The target is an acylphosphatase from Paucilactobacillus nenjiangensis, a member of a family of small enzymes that hydrolyze acyl phosphates. Its site comprises one face of a helix, the neighboring loops and a strand near the C-terminus. The binder is a nanobody, numbered sequentially along its chain. All structures and binding effects described here are computed, and none has been measured.

Target sequence: MESIKITVTGRVQHVGFRWSVASLAQRLNIKGFVKNLPNGDVYIEAEGPTSMIAEFTKRVQNGPTPLASVEYVDVVNQPLQSFIDFQIR

Starting nanobody: QVQLVESGGGLVQAGGSLRLSCAASGFTSSIRMIWWYRQAPGKEREWVAAILVEDGSTWYADSVKGRFTISRDNAKNTVYLQMNSLKPEDTAVYYCNVLTLGPSGSVKLYWGQGTQVTVSA

Predicted complex (target, then binder):
Amino acid sequence: MESIKITVTGRVQHVGFRWSVASLAQRLNIKGFVKNLPNGDVYIEAEGPTSMIAEFTKRVQNGPTPLASVEYVDVVNQPLQSFIDFQIR
Amino acid sequence: QVQLVESGGGLVQAGGSLRLSCAASGFTSSIRMIWWYRQAPGKEREWVAAILVEDGSTWYADSVKGRFTISRDNAKNTVYLQMNSLKPEDTAVYYCNVLTLGPSGSVKLYWGQGTQVTVSA
Repeated sequence: MESIKITVTGRVQHVGFRWSVASLAQRLNIKGFVKNLPNGDVYIEAEGPTSMIAEFTKRVQNGPTPLASVEYVDVVNQPLQSFIDFQIR
Repeated sequence: QVQLVESGGGLVQAGGSLRLSCAASGFTSSIRMIWWYRQAPGKEREWVAAILVEDGSTWYADSVKGRFTISRDNAKNTVYLQMNSLKPEDTAVYYCNVLTLGPSGSVKLYWGQGTQVTVSA
């Protein structure tokens, strides 16, 4: 089990990004949340099996929707948060 | 019971048109986003089109842009995929995929059983 914080920079708001991230999280059984930041970035906390977290991160970096343009992804490990579901905040 | 039922698939000649429907029933949480995906034989399932319920925004994969149109009928709780100028490469099982949002912000994802589209040369 691994827990990470992800900040996504680019053309990532108003392009269905949060909903696509949530869809991906459900498919990979990832728990956590996603939210828009005031500066135009998207912030994610993701928790799950290490292999699923790796796949999740890879797909987020590649853009989970064709309209998103991911320029930069910052990933930081964190202690397990014991999330029970995935939310959009 | 929660159900997603796709319909409207079939056999059509290249250049033809089909309209797929995805009828949603039994949902108690708010449907917020709907996708169409497709899976061709021997390939992974791929995204085709999406619609956001909130403002009606739509998105399309490059391979179908300009030929396919996703739409929604709020009164019937039904999502459509209008497919025009069909090509043999569009042959696949088409699935609708629905994301719901609960009162606490929790999300859930639902898949339909799929409808077959076959486009002959």

At the start, the binder's Arg32, Met33, Leu52, Leu99 and Leu101 gather around the target's Trp19, while binder Trp35 and Tyr37 meet Ser23 and Arg27 farther along the helix. Binder Trp47 and Trp59 cover the target's loops, and CDR3 residues 105 to 107 run alongside target residues 85 to 88. Each variant is made from the current lead and compared with it. Edits always refer to the binder.

Introduced into this binder, R32G is a predicted improvement for binding. Arg32 in CDR1 lies against the target's Trp19, whereas glycine only grazes it. Binder Val107 also loses a backbone hydrogen bond to target Gln26, and Leu109 leaves Ser23. These losses do not explain a gain, but glycine may relieve crowding or let the loop bend more comfortably. This variant becomes the current lead.

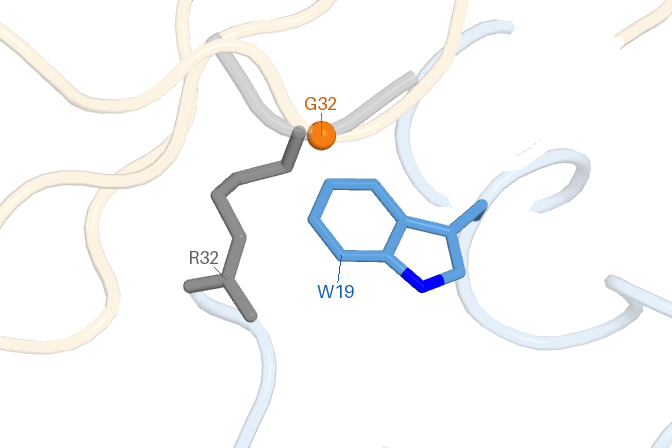
R32G beside target Trp19, with the old side chain in gray, the new one in orange and target residues in blue. Throughout, dashed lines are the polar contacts of just the one model drawn; the description keeps to bonds found in a majority of the models.

The predicted outcome of L109A is no real change in binding. In CDR3, alanine keeps leucine's contact with target Gln26 but loses its backbone hydrogen bond, while binder Val107 gains one to the same residue. Other contacts along the helix are traded too. The large side chain appears dispensable, but the lead keeps Leu109.

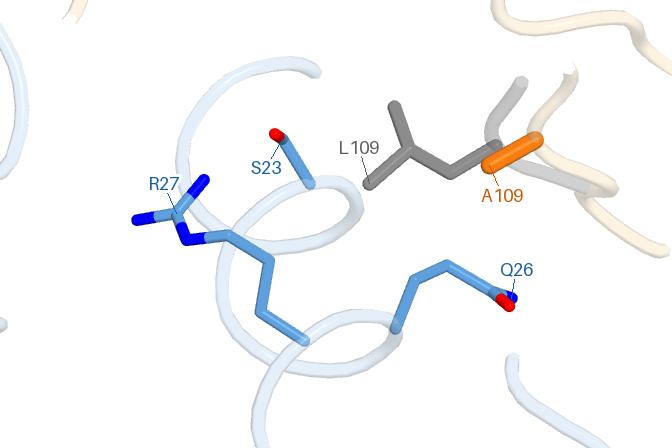
L109A with target Ser23, Gln26 and Arg27.

Carrying M33V+L99F, the binder is expected to bind far worse than the current lead, and no reliable bound arrangement emerges. In the lead, Met33 in CDR1 touches target Trp19, and Leu99 in CDR3 nestles among Trp19, Ala22 and Ser23. Shorter valine could leave a gap, and a rigid phenyl ring could crowd the helix. This pair cannot separate the two possibilities.

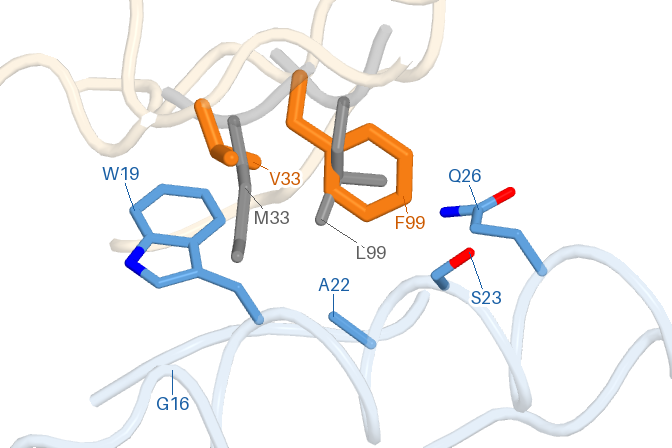
M33V+L99F with target residues including Trp19, Ala22 and Ser23.

G32A+N97K is flagged for a predicted affinity loss. Ala32 restores contact with target Trp19, and Lys97, replacing a CDR3 asparagine with no steady partner, hydrogen-bonds to Ser23. However, binder Leu99 loses Ala22 and Ser23. The new contacts may come at the expense of a better-fitting one.

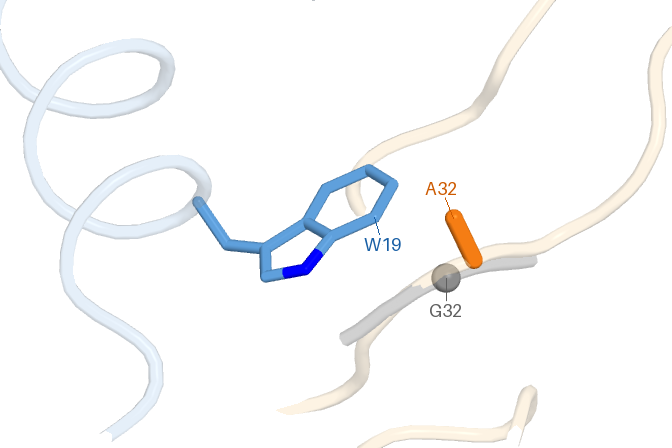
G32A beside target Trp19.

The W59Y+S106Y variant is predicted to underperform the current lead. Trp59 in CDR2 spans target Val15, Gly16 and Leu67, and the smaller tyrosine no longer reaches Gly16. In CDR3, Tyr106 rests against target Asp85 without the hydrogen bond that serine makes. Either change could be responsible.

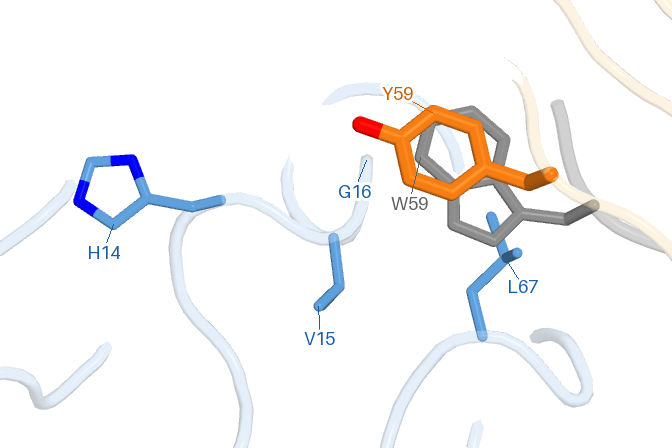
W59Y with target His14, Val15, Gly16 and Leu67.

Under L99F+K108Q, predicted affinity falls sharply, and the complex cannot be modelled with confidence. Lys108 in CDR3 only brushes target Gln26 in the lead, whereas Leu99 sits tightly against the helix. Suspicion falls on the recurring phenylalanine, although removing the lysine's charge may also matter.

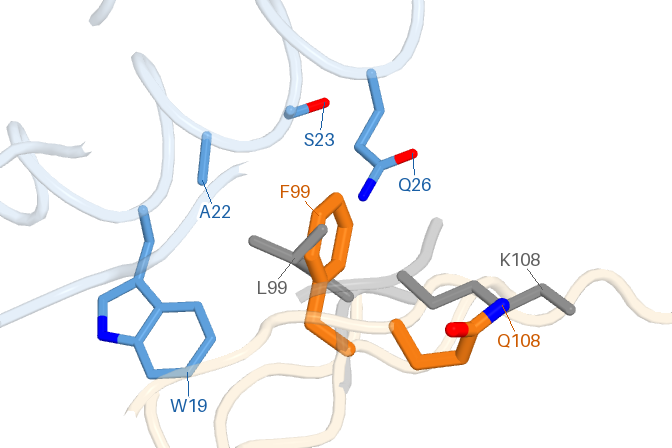
L99F+K108Q with target Trp19, Ala22, Ser23 and Gln26.

S106I is a neutral change for predicted binding. Serine's hydrogen bond to target Asp85 gives way to isoleucine's packing against Asp85 and Gln87. The added surface may offset the lost bond, which is evidently not essential in the model. The lead keeps Ser106.

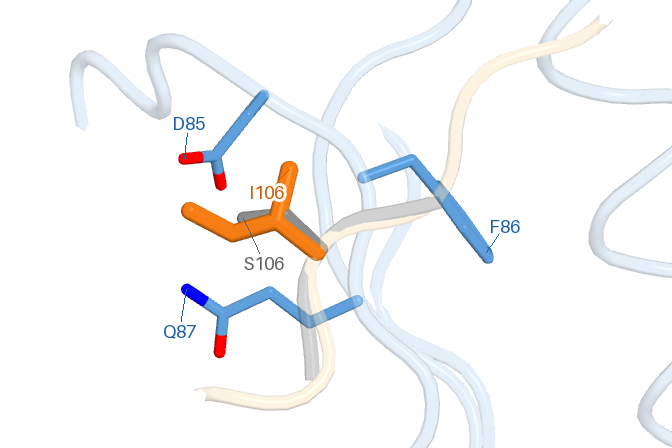
S106I with target Asp85, Phe86 and Gln87.

The computed outcome of G105M+S106W is a large loss of binding, with no dependable placement on the target. In the lead, Gly105 makes a backbone hydrogen bond with the backbone of target Ile88, and Ser106 bonds to Asp85. Two bulky neighbors may keep CDR3 from lying along this strand.

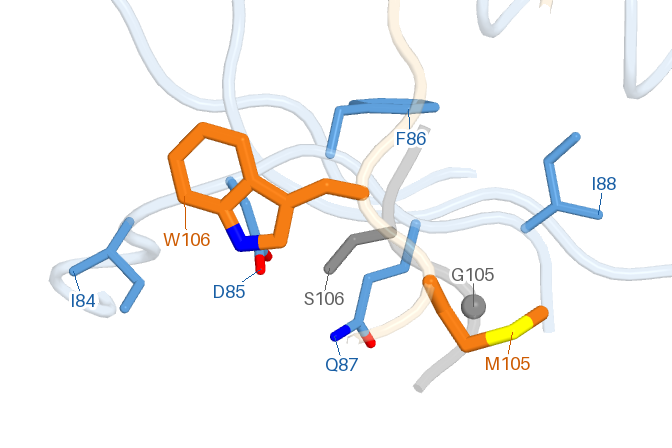
G105M+S106W with target residues Ile84 through Ile88.

With N97H+G105L, the binder is predicted to bind worse than the current lead. His97 only skims target Ser23 and Arg27. Leu105 preserves the bond to Ile88 and adds contact with Gln87 and Arg89, while binder Ser104 and Val107 gain backbone hydrogen bonds. The richer contacts do not account for the decline, a reminder that touching more of the target need not mean fitting it better.

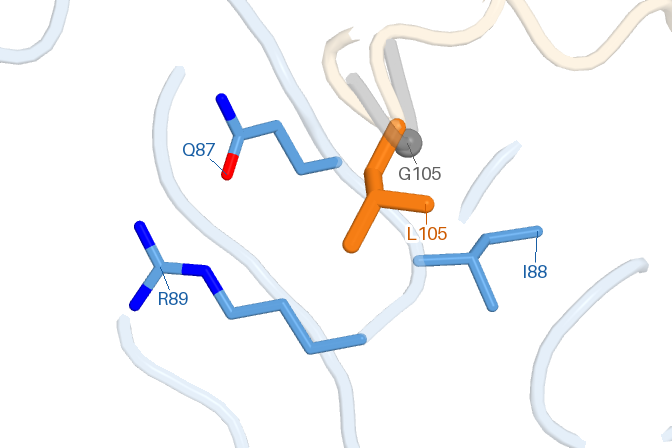
G105L with target Gln87, Ile88 and Arg89.

L99F+S106I is flagged for a large predicted affinity loss, and its bound position is uncertain. Because S106I alone is neutral in the same lead, the evidence points to L99F, which has now accompanied three large losses. The space beside target Trp19, Ala22 and Ser23 seems to fit a branched aliphatic side chain better than an aromatic ring.

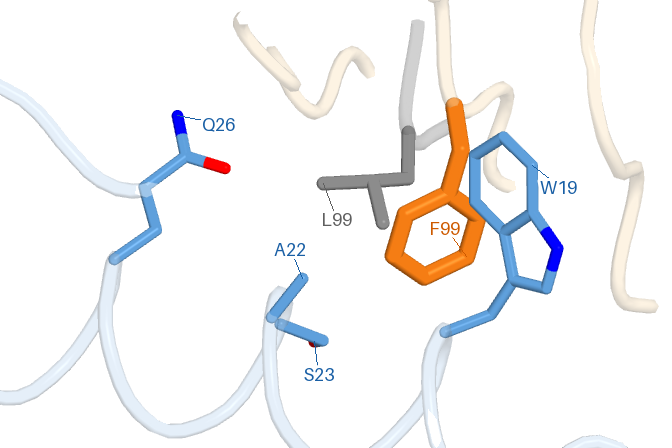
L99F with target Trp19, Ala22, Ser23 and Gln26.

The I34V+G105N variant outperforms the current lead in predicted binding. Neither isoleucine nor valine at CDR1 position 34 has a steady target contact. Asn105 retains the backbone bond to target Ile88, and binder Ser106 settles against Asp85. Asparagine tolerates many of the turn shapes that glycine adopts and may steady the loop, though valine could also help indirectly. Both edits are carried forward.

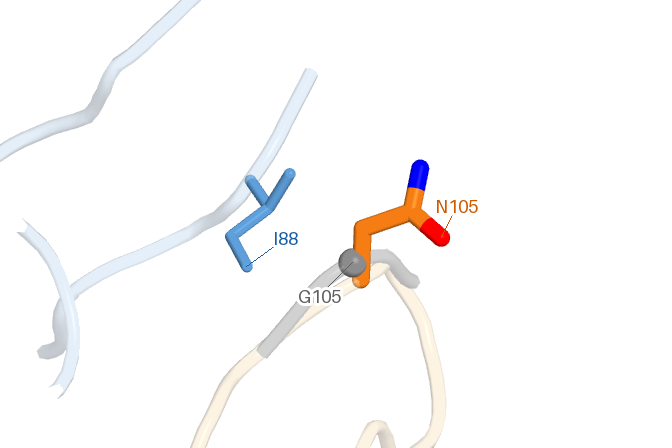
G105N beside target Ile88.

Under G32R+G102S, modelled affinity moves downward. Arg32 again leans on target Trp19, and CDR3 position 102 has no steady contact before or after. Binder Leu109 loses its backbone bond to Gln26, although several packing contacts appear. The result agrees with the earlier preference for glycine over arginine, without isolating it.

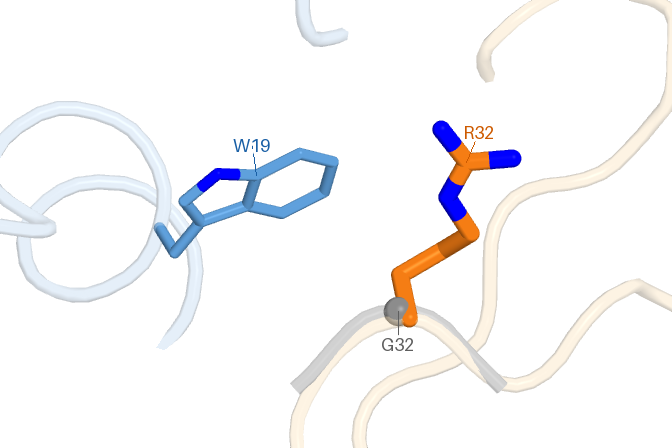
G32R beside target Trp19.

Introduced into the lead, L101F+N105S is a large predicted setback. In CDR3, Phe101 keeps leucine's contact with target Trp19 and also reaches Ile88, while Ser105 keeps the backbone bond to Ile88. Binder Ser106 loses its packing against Asp85, and Leu109 its bond to Gln26. The ring may wedge the loop out of place, or serine may support the turn less well.

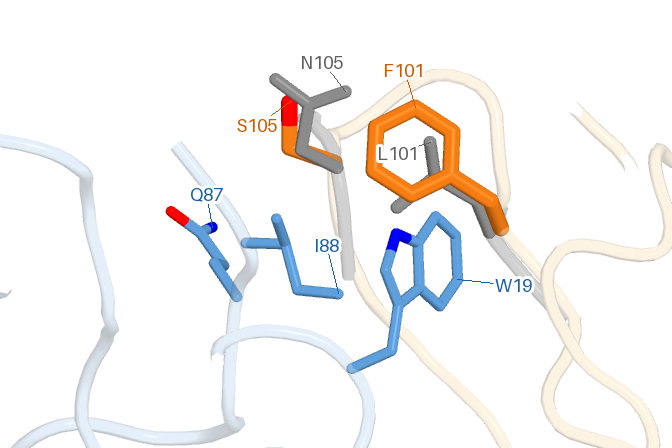
L101F+N105S with target Trp19, Gln87 and Ile88.

The expected outcome of G32Y+W59M is a large loss of binding, and no convincing complex forms in the model. Tyrosine brings bulk where Gly32 scarcely meets target Trp19. Flexible methionine replaces the broad indole that covers target Val15 and Leu67. Both changes are plausible causes.

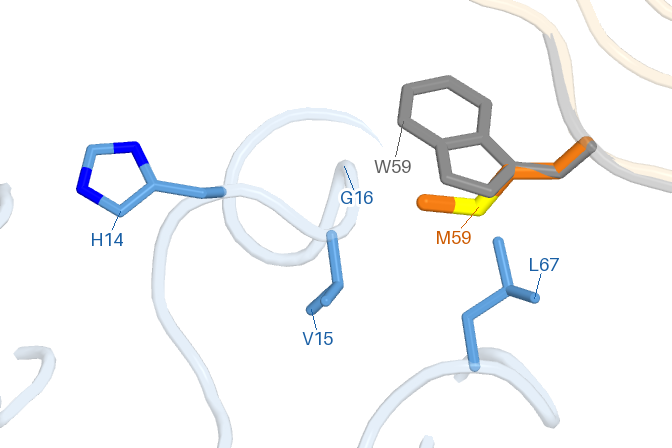
W59M, with the variant overlaid on the earlier design's pose, near target His14, Val15, Gly16 and Leu67.

Carrying M33F, the binder is predicted to bind worse than the current lead. Phenylalanine touches target Trp19 just as methionine does, but binder Trp35 loses its own contact with Trp19, while Trp59 picks up Gly16. Methionine's flexible chain probably shares this crowded space more easily than a ring does.

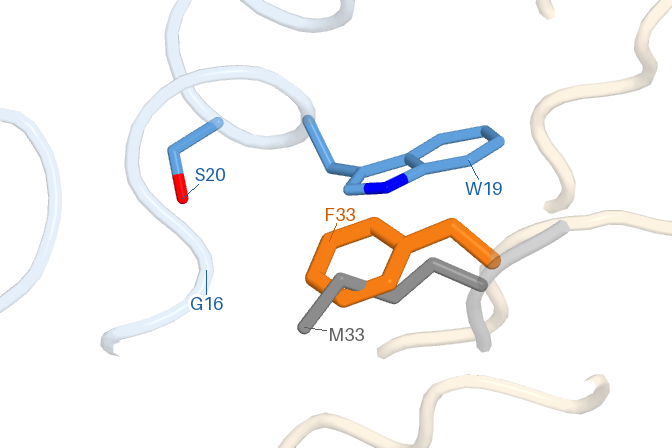
M33F with target Gly16, Trp19 and Ser20.

W35H is flagged for a predicted drop in affinity. Trp35 in CDR1 covers target Trp19 and Ser23, whereas histidine only grazes Ser23. Binder Val107 also loses Phe86, and Leu109 loses Arg27 and its bond to Gln26. Histidine seems to give up the packing without supplying a useful interaction in return.

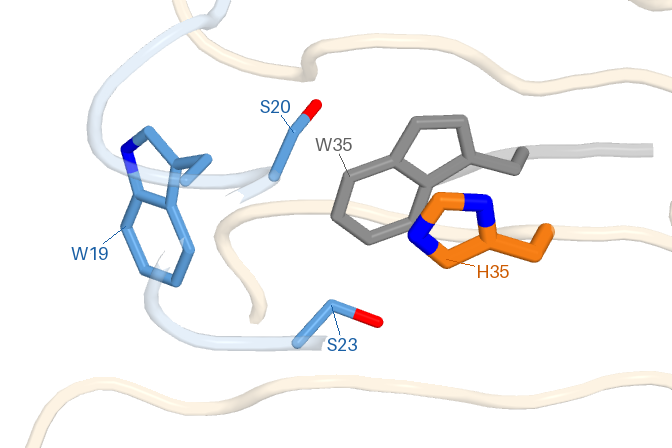
W35H with target Trp19, Ser20 and Ser23.

The W35Q+L101Q variant is predicted to outperform the current lead by a wide margin. Gln35 gives up tryptophan's packing but hydrogen-bonds to target Ser23. Gln101 stays against Trp19, as leucine does, and adds a hydrogen bond to the backbone of Ile88. Binder Trp59 shifts from Val15 toward Thr65 and Pro66, and Tyr37 meets Arg27, while Trp47 loses Pro66 and Val107 loses its packing with Phe86. Flexible amides may reach polar partners that the histidine and phenylalanine tried here miss. Neither edit is tested alone, and both enter the lead.

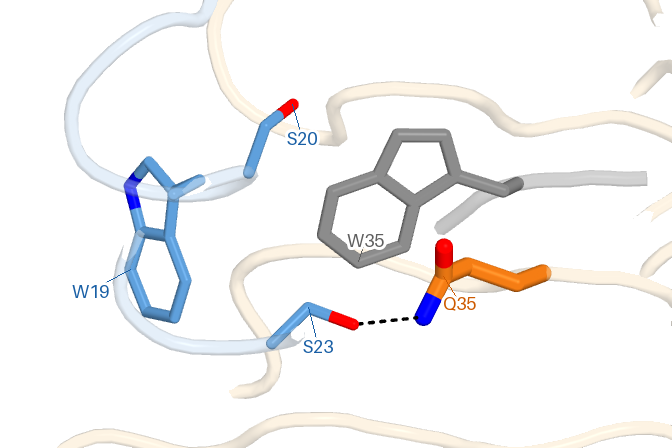
W35Q with target Trp19, Ser20 and Ser23.

Under S104K+S106A, predicted affinity hardly moves. In CDR3, Lys104 keeps the backbone hydrogen bond to target Gln87, which needs no particular side chain. Ala106 still touches Asp85 but cannot make serine's bond. Binder Trp47 regains Pro66 and Trp59 bonds to Thr65, perhaps in compensation. The lead is unchanged.

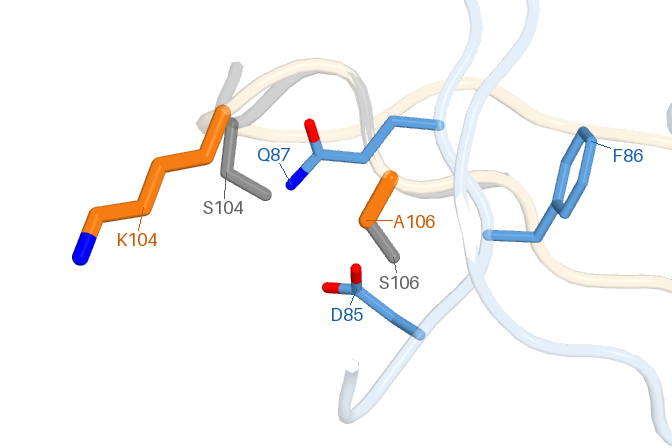
S104K+S106A with target Asp85, Phe86 and Gln87.

G102S+S104E is a predicted improvement for binding. Ser102 has no steady target contact, and Glu104 loses the backbone bond to target Gln87, remaining only in slight touch with it. Binder Val107 leaves Trp19. The Trp47 contact with Pro66 and the Trp59 bond to Thr65 appear, but they also appear in the preceding neutral variant, so the contacts leave this gain unexplained. Loop shape or charge may contribute. Both edits are kept.

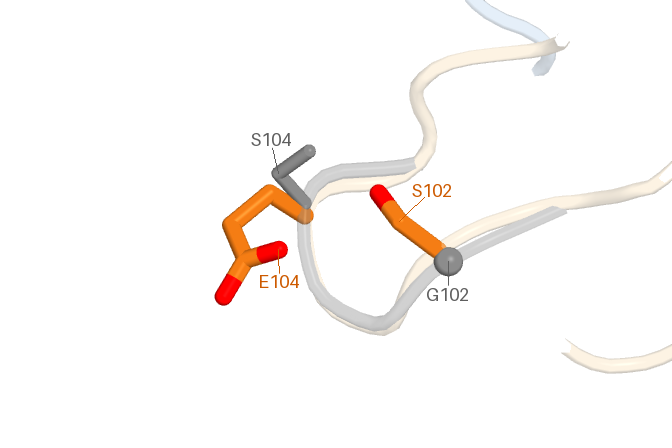
G102S+S104E, with no target residue close enough to be drawn.

This last variant is the best overall, combining R32G+I34V+W35Q+L101Q+G102S+S104E+G105N. It is predicted to bind far better than the starting nanobody, and its interface is modelled with confidence.

Final nanobody: QVQLVESGGGLVQAGGSLRLSCAASGFTSSIGMVQWYRQAPGKEREWVAAILVEDGSTWYADSVKGRFTISRDNAKNTVYLQMNSLKPEDTAVYYCNVLTQSPENSVKLYWGQGTQVTVSA

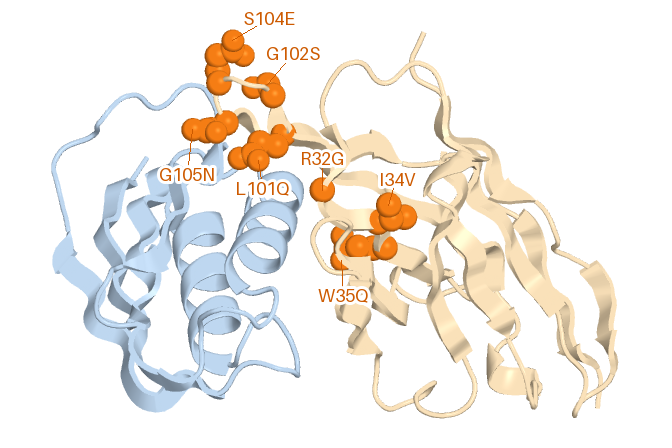
The final complex, with the target in pale blue, the binder in pale orange and side chains that differ from the start as orange spheres.

The predictions favor a binder that surrounds the target's Trp19 with non-aromatic side chains: Met33, Leu52 and Leu99, with glycine at nearby position 32. They favor glutamines at binder positions 35 and 101 as a pair, bonding to target Ser23 and the Ile88 backbone. The target's loops around Gly16 and Thr65 to Leu67 appear to suit the broad ring of binder Trp59, with Trp47 alongside. On the other flank, binder Asn105 and Val107 pair through their backbones with target Ile88 and Phe86, and Val107 also reaches the helix. Binder positions 106 and 109 are more forgiving.

The predictions disfavor phenylalanine at binder positions 33 and 99, and histidine at 35. With less certainty, because the edits come in pairs, they also argue against enlarging position 32, placing a ring at 101, replacing Trp59 or crowding 105 and 106 with bulky side chains. In these models, the target rewards a close fit and well-placed hydrogen bonds more than added hydrophobic bulk.